Engineer: This site on bacterial beta-hydroxyacyl-ACP dehydratase sets a greasy patch beside a lysine-rich strand edge. How does one minibinder satisfy both?

Target: MQCVDEITALIPHRPPFLWVDKIVSCTGEMIVTEKHIPDNLEVFQGHFPGNPIMPGVLLCEAIFQSAALLMAKKSDKTSYSDRQLPFLTRISQAKFKKTVLPGDNVQIEVKLIEAVASACYFKGVLKVAGKVAIVVDFACKMTAPPVKE

Starting binder: GLTAKEILGLAAERFASALTGEEGEWTEEDVEEVVAEVDFEFDDEETPEAQARYVEHFREELRYALLLR

Predicted structure:
């Protein structure tokens, strides 16, 4: 199975909205993922021509998708249509520590801190070259995927 | 499909709503509220100018949510 095939089997996100390339490891309540930031993303053309910067809110989406992968890997269901997946409800802290640029490889670590009923609390850390670029503390509600009629 | 600006605006709206706890109409004052609540603590290897540029970049990301209205 190709790395992308593993990811698309676990969560419903698809290109161009898939912000994770690979699961590096998933043990217990922690997942590590990776994403290469392509040089040719359309967003770079209009967001400071000559000085392209990866948007911070899109990097946060990669962190949220990594939380979804963590919860999918913890599930005993084999089909994602039968699983609950995390839906973002609250960010309690967002910290930005450095710029992420085209060509960077980011490593994302997400830890499940606590689960109480349908609420799940996570800490996400995004790194470039071993240095922390983003820290996000967030909560999700575990929700069934939309059912098609 | 969605344009790059629409994708960015949807992500910005999700981020802002989750951070502030508020839903509804998105305004310029809401952009400044979000910027004030985010923690920009760039490391020593970064210049104050790099942090300032990043903050302005982030402000513009949030303004893409205004374009969705």
């Amino acid at each position: 199975m190709q790395c992308v095939d593993e990811i698309t089997a676990l969560i419903p996100h698809r290109p161009p909205f898939l912000w994770v390339d690979k699961i590096v490891s998933c043990t217990g309540e922690m997942i590590v993922t990776e994403k290469h930031i392509p040089d040719n993303l359309e967003v770079f053309q209009g967001h400071f021509p000559g000085n392209p910067i990866m948007p911070g809110v899109l990097l946060c989406e990669a962190i949220f998708q990594s939380a979804a992968l963590l919860m999918a890997k913890k599930s005993d269901k084999t089909s994602y249509s039968d699983r609950q997946l995390p839906f973002l409800t609250r960010i309690s802290q967002a910290k930005f520590k450095k710029t992420v640029l085209p060509g960077d490889n980011v490593q994302i670590e997400v830890k499940l801190i606590e689960a109480v009923a349908s609420a799940c609390y996570f800490k996400g850390v995004l790194k470039v070259a071993g240095k922390v670029a983003i820290v996000v503390d967030f909560a999700c509600k575990m929700t069934a995927p939309p059912v098609k009629e | 499909g969605l344009t790059a600006k629409e994708i960015l605006g949807l992500a910005a709206e999700r981020f802002a709503s989750a951070l502030t706890g508020e839903e509804g109409e998105w305004t310029e004052e809401d952009v400044e509220e979000v910027v004030a609540e985010v923690d920009f603590e760039f490391d020593d290897e970064e210049t104050p100018e790099a942090q300032a540029r990043y903050v302005e970049h982030f402000r513009e990301e949030l303004r893409y949510a205004l374009l969705l209205r």

Analyst: Every structure and outcome here is a computed prediction, untested by experiment. Changed residues are the binder's; the partners they touch are the target's.

Engineer: A12 touches target V57, and L19 touches I91. Tell me if A12→V with L19→P compromises binding.

Analyst: Yes, predicted binding suffers badly, and no reliable pose emerges. Proline may disrupt the first helix, though valine could contribute.

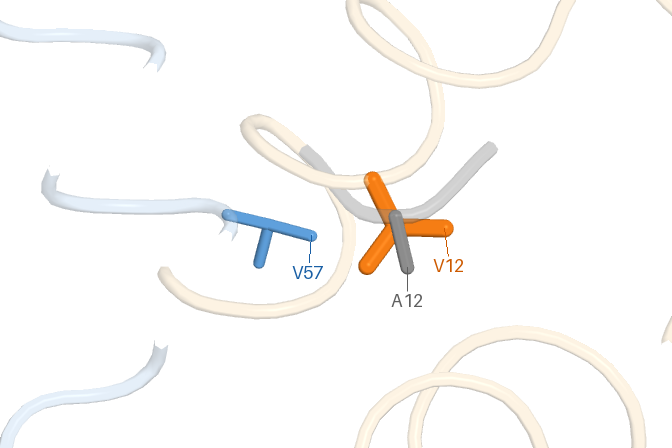
A12→V appears beside V57, with the old side chain gray, the new orange and target residues blue. Here and below, any dashes link polar atoms that lie close in one sampled model; the text follows the consensus of the predictions, so the two can differ.

Engineer: V38 touches F96; E41 pairs with K95 and hydrogen-bonds to F96's backbone. Would V38→Y with E41→K help or hurt?

Analyst: Hurt, severely, in the prediction. Y38 adds A94, but K41 loses both polar links, and neighboring backbone bonds go. The target's lysines probably repel it.

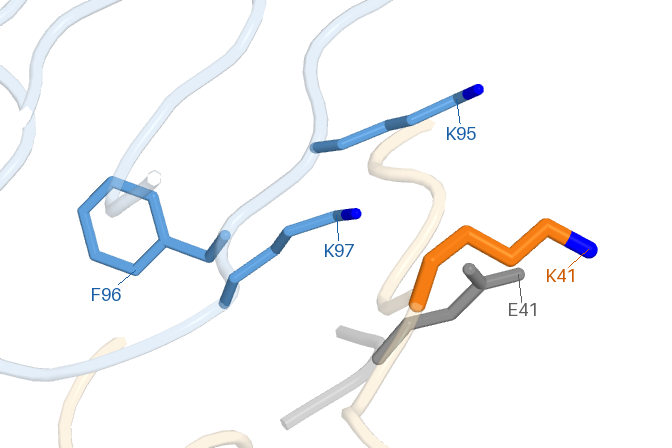
E41→K is shown with target K95, F96 and K97.

Engineer: A12 meets V57; F42 lies against F96, K97 and K98. Would A12→I with F42→E mature affinity?

Analyst: No, predicted affinity erodes. I12 keeps V57, while E42 finds no steady partner. Lost aromatic packing may be responsible.

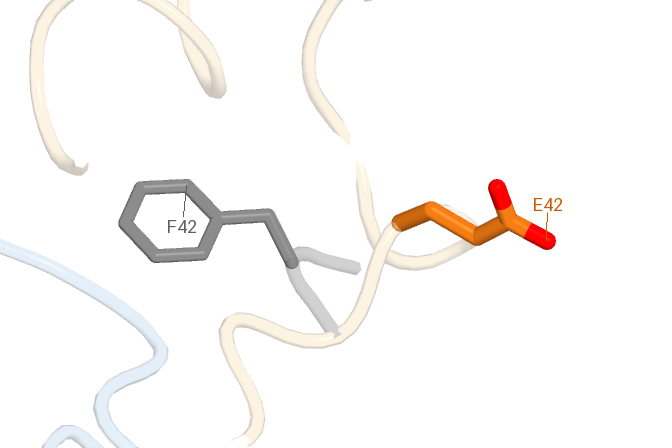
F42→E is shown with the old binder laid onto the new pose.

Engineer: F15 nestles among V57, C60, I91, A94 and F96; T20 grazes R90. Does F15→Y with T20→N strengthen binding?

Analyst: No, modelled binding gets much weaker. Y15 loses A94, and N20 has no lasting contact. The greasy pocket may resist a hydroxyl.

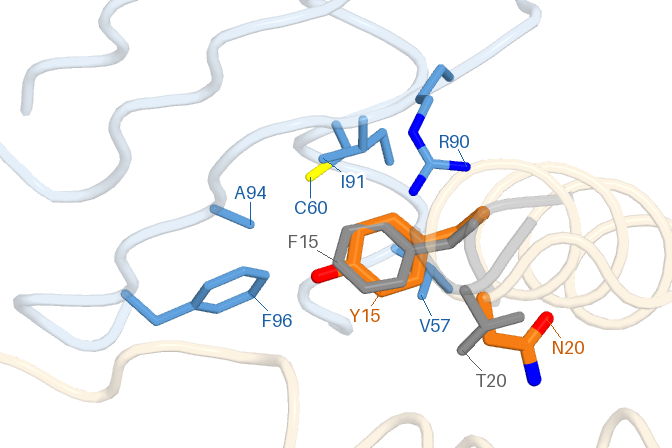
F15→Y and T20→N appear with target V57, C60, R90 and I91.

Engineer: F15 fills that pocket; binder E61 touches P55 and hydrogen-bonds to the G56 and V57 backbone. Your verdict on F15→N with E61→D?

Analyst: A major predicted hindrance, leaving no trustworthy pose. Both shorter side chains may fall short of their partners.

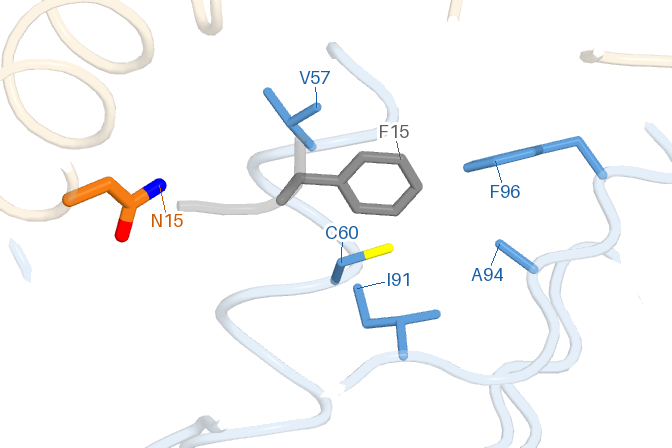
F15→N, laid onto the earlier pose, appears among target V57, I91 and F96.

Engineer: Take pocket residue F15 again, plus H57, which touches F48, I53 and P55. Tell me if F15→Y with H57→R compromises binding.

Analyst: Yes, predicted binding is compromised. Y15 loses F96, and R57 retains only F48. Either loss of packing could matter.

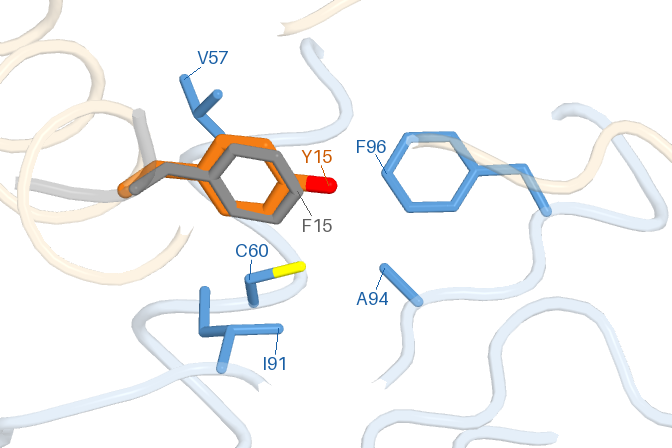
F15→Y appears among target V57, C60, I91, A94 and F96.

Engineer: L8 touches P55 and L58; E41 holds K95 and F96. Would L8→Y with E41→D help or hurt?

Analyst: Neither, really, as modelled. Y8 adds V57, and D41 adds a salt bridge and hydrogen bond to K97. Binder E61 loses P55 and G56, perhaps offsetting that.

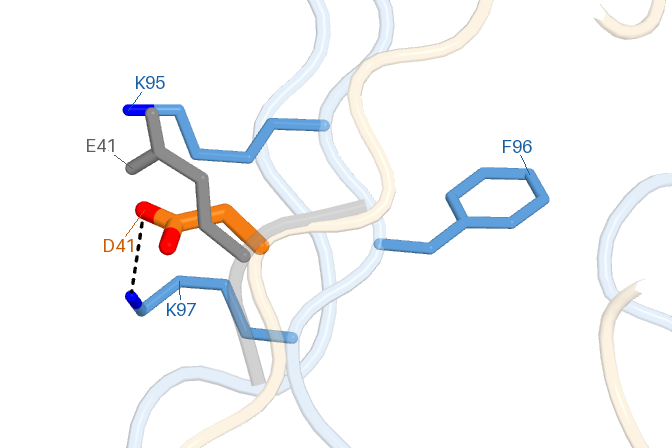
E41→D is shown with target K95, F96 and K97.

Engineer: A11 touches target V57 and E61; A18 meets L88, R90 and I91, bonding to I91's backbone. Would A11→M with A18→I mature affinity?

Analyst: No, predicted affinity erodes sharply, and this mutant has no dependable pose. Larger side chains may keep the helix from seating.

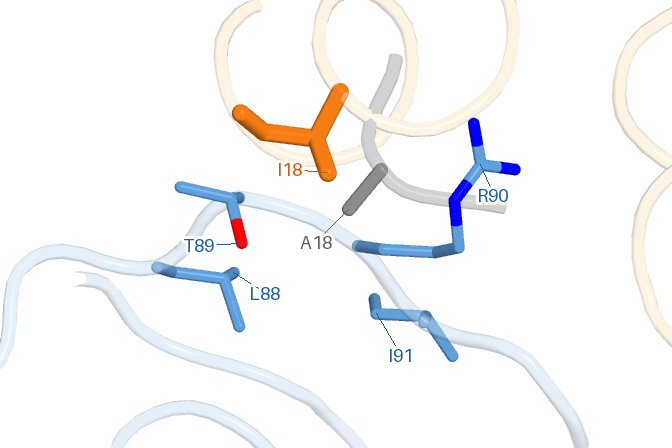
A18→I appears with target L88, T89, R90 and I91.

Engineer: A4 touches E42 and V43; R14 touches L88 and pairs with target E61. Does A4→R with R14→W strengthen binding?

Analyst: No, computed binding stays about the same. R4 adds G46; W14 rests against target E61 without the salt bridge, suggesting that bridge is dispensable.

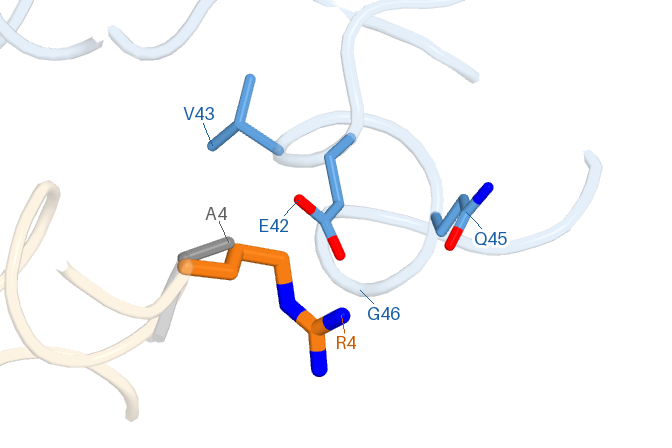
A4→R appears with target E42, V43, Q45 and G46.

Engineer: F40 touches F96, while F42 spans F96 through K98. Your verdict on F40→I with F42→W?

Analyst: Neither help nor hindrance is predicted. Both replacements merely graze the target, but new packing by binder A11 and V38 may compensate.

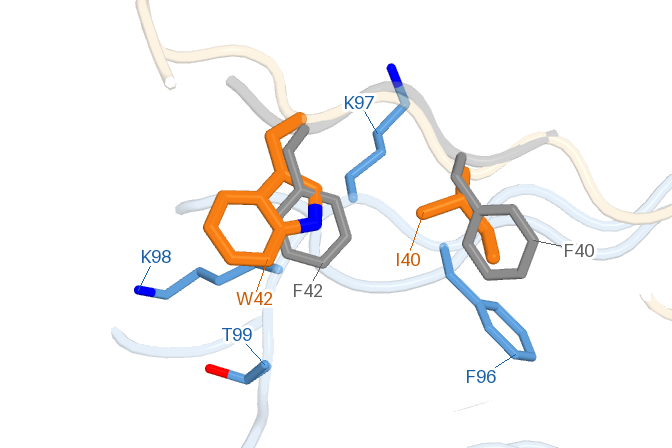
F42→W and F40→I appear with target F96 through T99.

Engineer: F42 covers that same stretch; binder E61 holds P55, G56 and V57. Tell me if F42→Y with E61→Y compromises binding.

Analyst: Yes, expected binding weakens. Y42 loses steady contact; Y61 touches P55 and V57 without the hydrogen bonds. Disturbing both patches may be too costly.

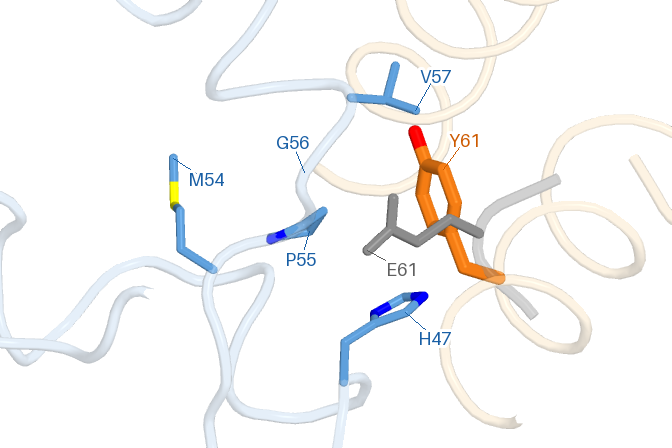
E61→Y appears with target H47, P55, G56 and V57.

Engineer: L8 rests on P55 and L58; E46 brushes K97 and K98. Would L8→G with E46→D help or hurt?

Analyst: Hurt, by prediction. G8 only skims V57, and D46 has no steady partner. Glycine removes hydrophobic bulk and probably loosens the helix.

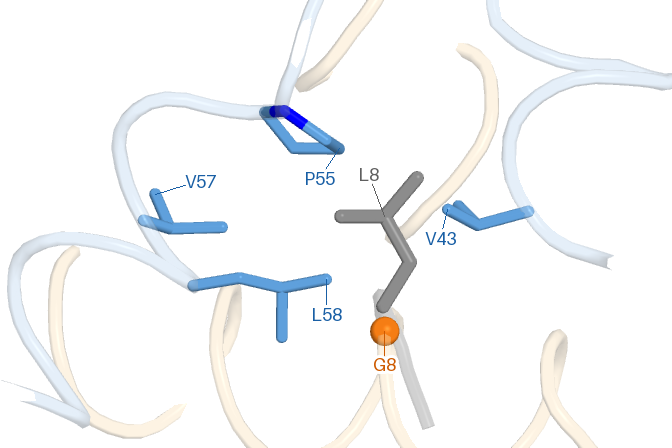
L8→G appears with target V43, P55, V57 and L58.

Engineer: Still on the starting binder, Y54 touches I53, F96 and T99; H57 touches F48, I53 and P55. Would Y54→W with H57→Y mature affinity?

Analyst: Yes, predicted affinity matures, and this mutant becomes the incumbent. W54 meets K98 and T99. Y57 keeps F48 and I53 and hydrogen-bonds to N51, so a ring with a polar tip plausibly suits that loop, though either change could be responsible.

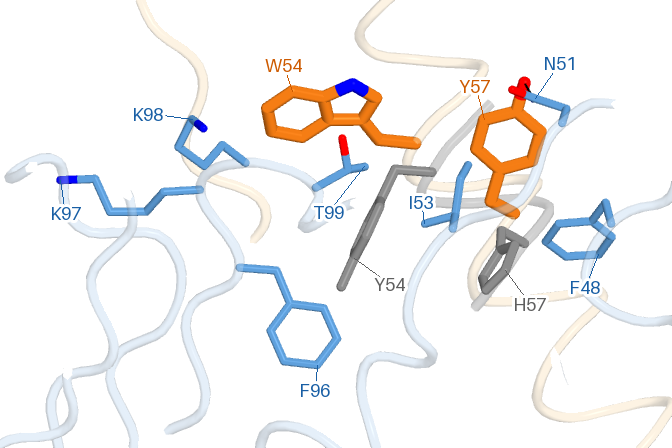
H57→Y and Y54→W appear with target F48, N51, I53, K98 and T99.

Engineer: In that incumbent, L2 brushes P16, and A4 touches E42 and V43. Does L2→N with A4→I strengthen binding?

Analyst: No, predicted binding hardly moves. N2 still brushes P16, and I4 keeps only V43. This end of the binder seems tolerant.

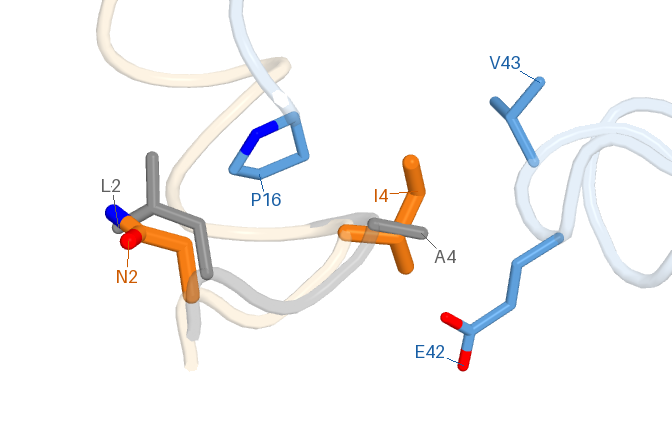
A4→I and L2→N appear with target P16, E42 and V43.

Engineer: L8 contacts P55 and L58; W54 contacts K98 and T99. Your verdict on L8→I with W54→Y?

Analyst: Neither help nor hindrance, as computed. I8 adds V43 and H47; Y54 recovers its original partners. That hints that Y57 drives the earlier gain, although I8 could mask a loss.

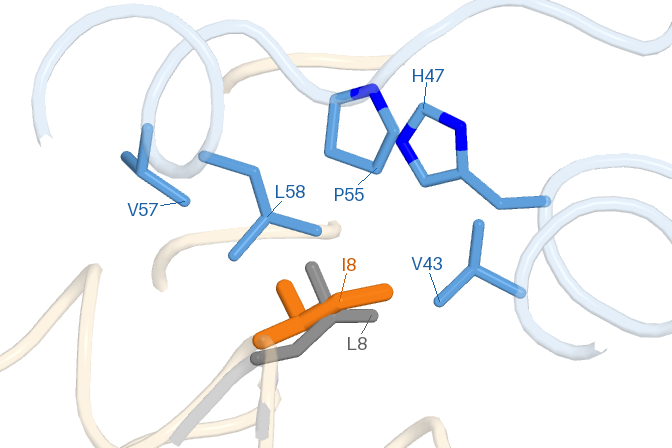
L8→I appears with target V43, H47, P55 and L58.

Engineer: A18 sits against L88, R90 and I91; binder E61 touches P55 and now hydrogen-bonds to H47 as well as G56 and V57. Tell me if A18→L with E61→W compromises binding.

Analyst: Yes, predicted binding falls steeply. L18 adds T89; W61 touches H47 and V57 without hydrogen bonds. Binder L10 and A11 lose F17, suggesting that the extra bulk shifts the first helix.

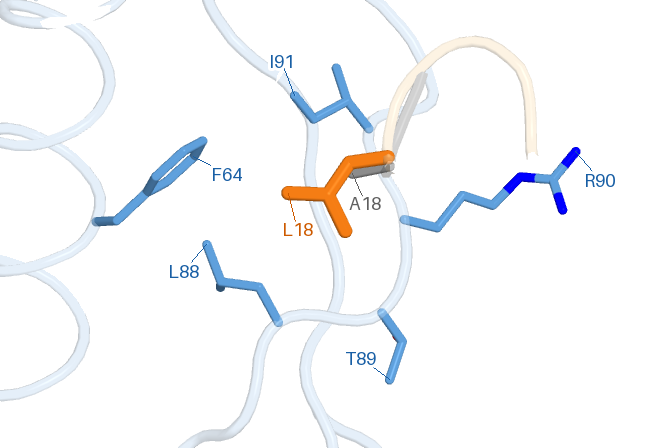
A18→L appears with target F64 and L88 through I91.

Engineer: D39 touches K95 and makes backbone bonds with A94 and F96; binder E61 has those same hydrogen bonds. Would D39→L with E61→M help or hurt?

Analyst: Neither, really, in the prediction. L39 keeps the backbone bonds and adds Q93. M61 touches H47 and V57, so glutamate's bonds appear replaceable, perhaps because a flexible chain fits better than a ring.

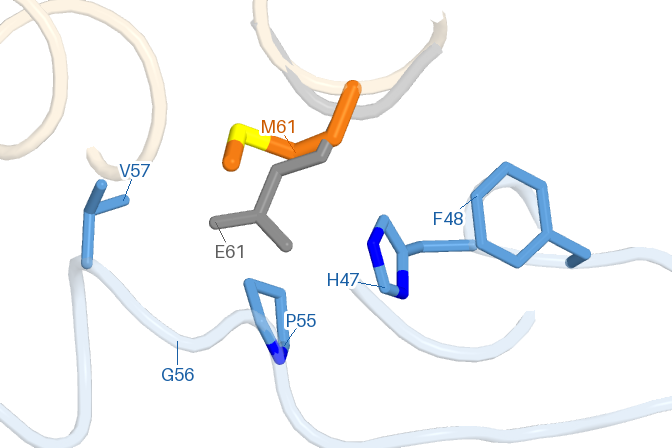
E61→M appears with target H47, P55, G56 and V57.

Engineer: R14 pairs with target E61; E41 pairs with K95 and K97 and bonds to F96's backbone. Would R14→P with E41→D mature affinity?

Analyst: Yes, predicted affinity matures, and both changes are kept. D41 retains those links and adds a backbone hydrogen bond to K97; P14 only grazes L88. The shorter acid may fit more snugly, but it brings no gain alongside L8→Y, and the contacts don't explain how a helical proline would help.

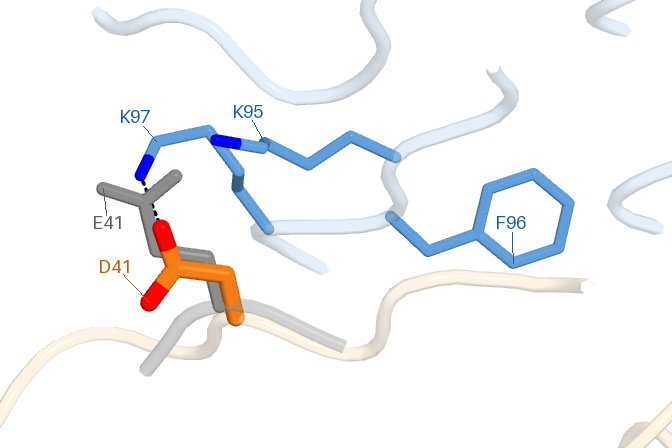
E41→D is shown with target K95, F96 and K97.

Engineer: Which design is best overall?

Analyst: The one carrying R14→P, E41→D, Y54→W and H57→Y, with a confidently modelled interface and far better predicted binding than the start: GLTAKEILGLAAEPFASALTGEEGEWTEEDVEEVVAEVDFDFDDEETPEAQARWVEYFREELRYALLLR

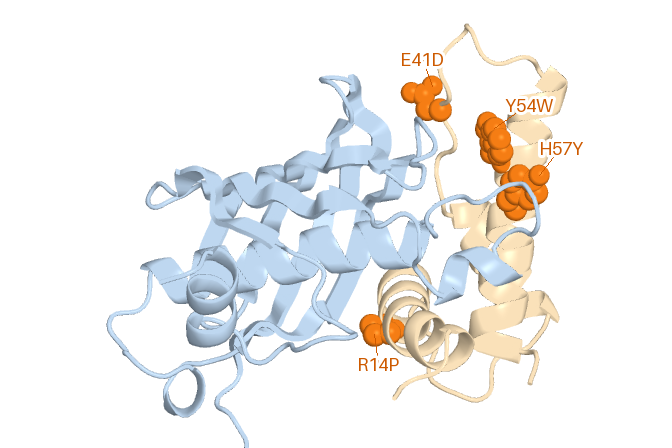
The whole complex shows the target pale blue, the binder pale orange and changed side chains as orange spheres.

Engineer: What does this target want from a binder?

Analyst: The predictions favor a hydrophobic helix face, with phenylalanine at 15, a sizable side chain at 8 and alanines at 11, 12 and 18. Along the target's strand, they favor backbone pairing from binder positions 39 and 41, an acid at 41 and phenylalanine at 42, with tryptophan tolerated there. On the third helix, they favor an aromatic at 54, tyrosine at 57 and glutamate or methionine at 61.

Paired changes leave individual blame uncertain, but the predictions argue against polar groups at 15, glycine at 8, added bulk at those alanines, proline at 19, lysine at 41, glutamate or tyrosine at 42, and rings or aspartate at 61.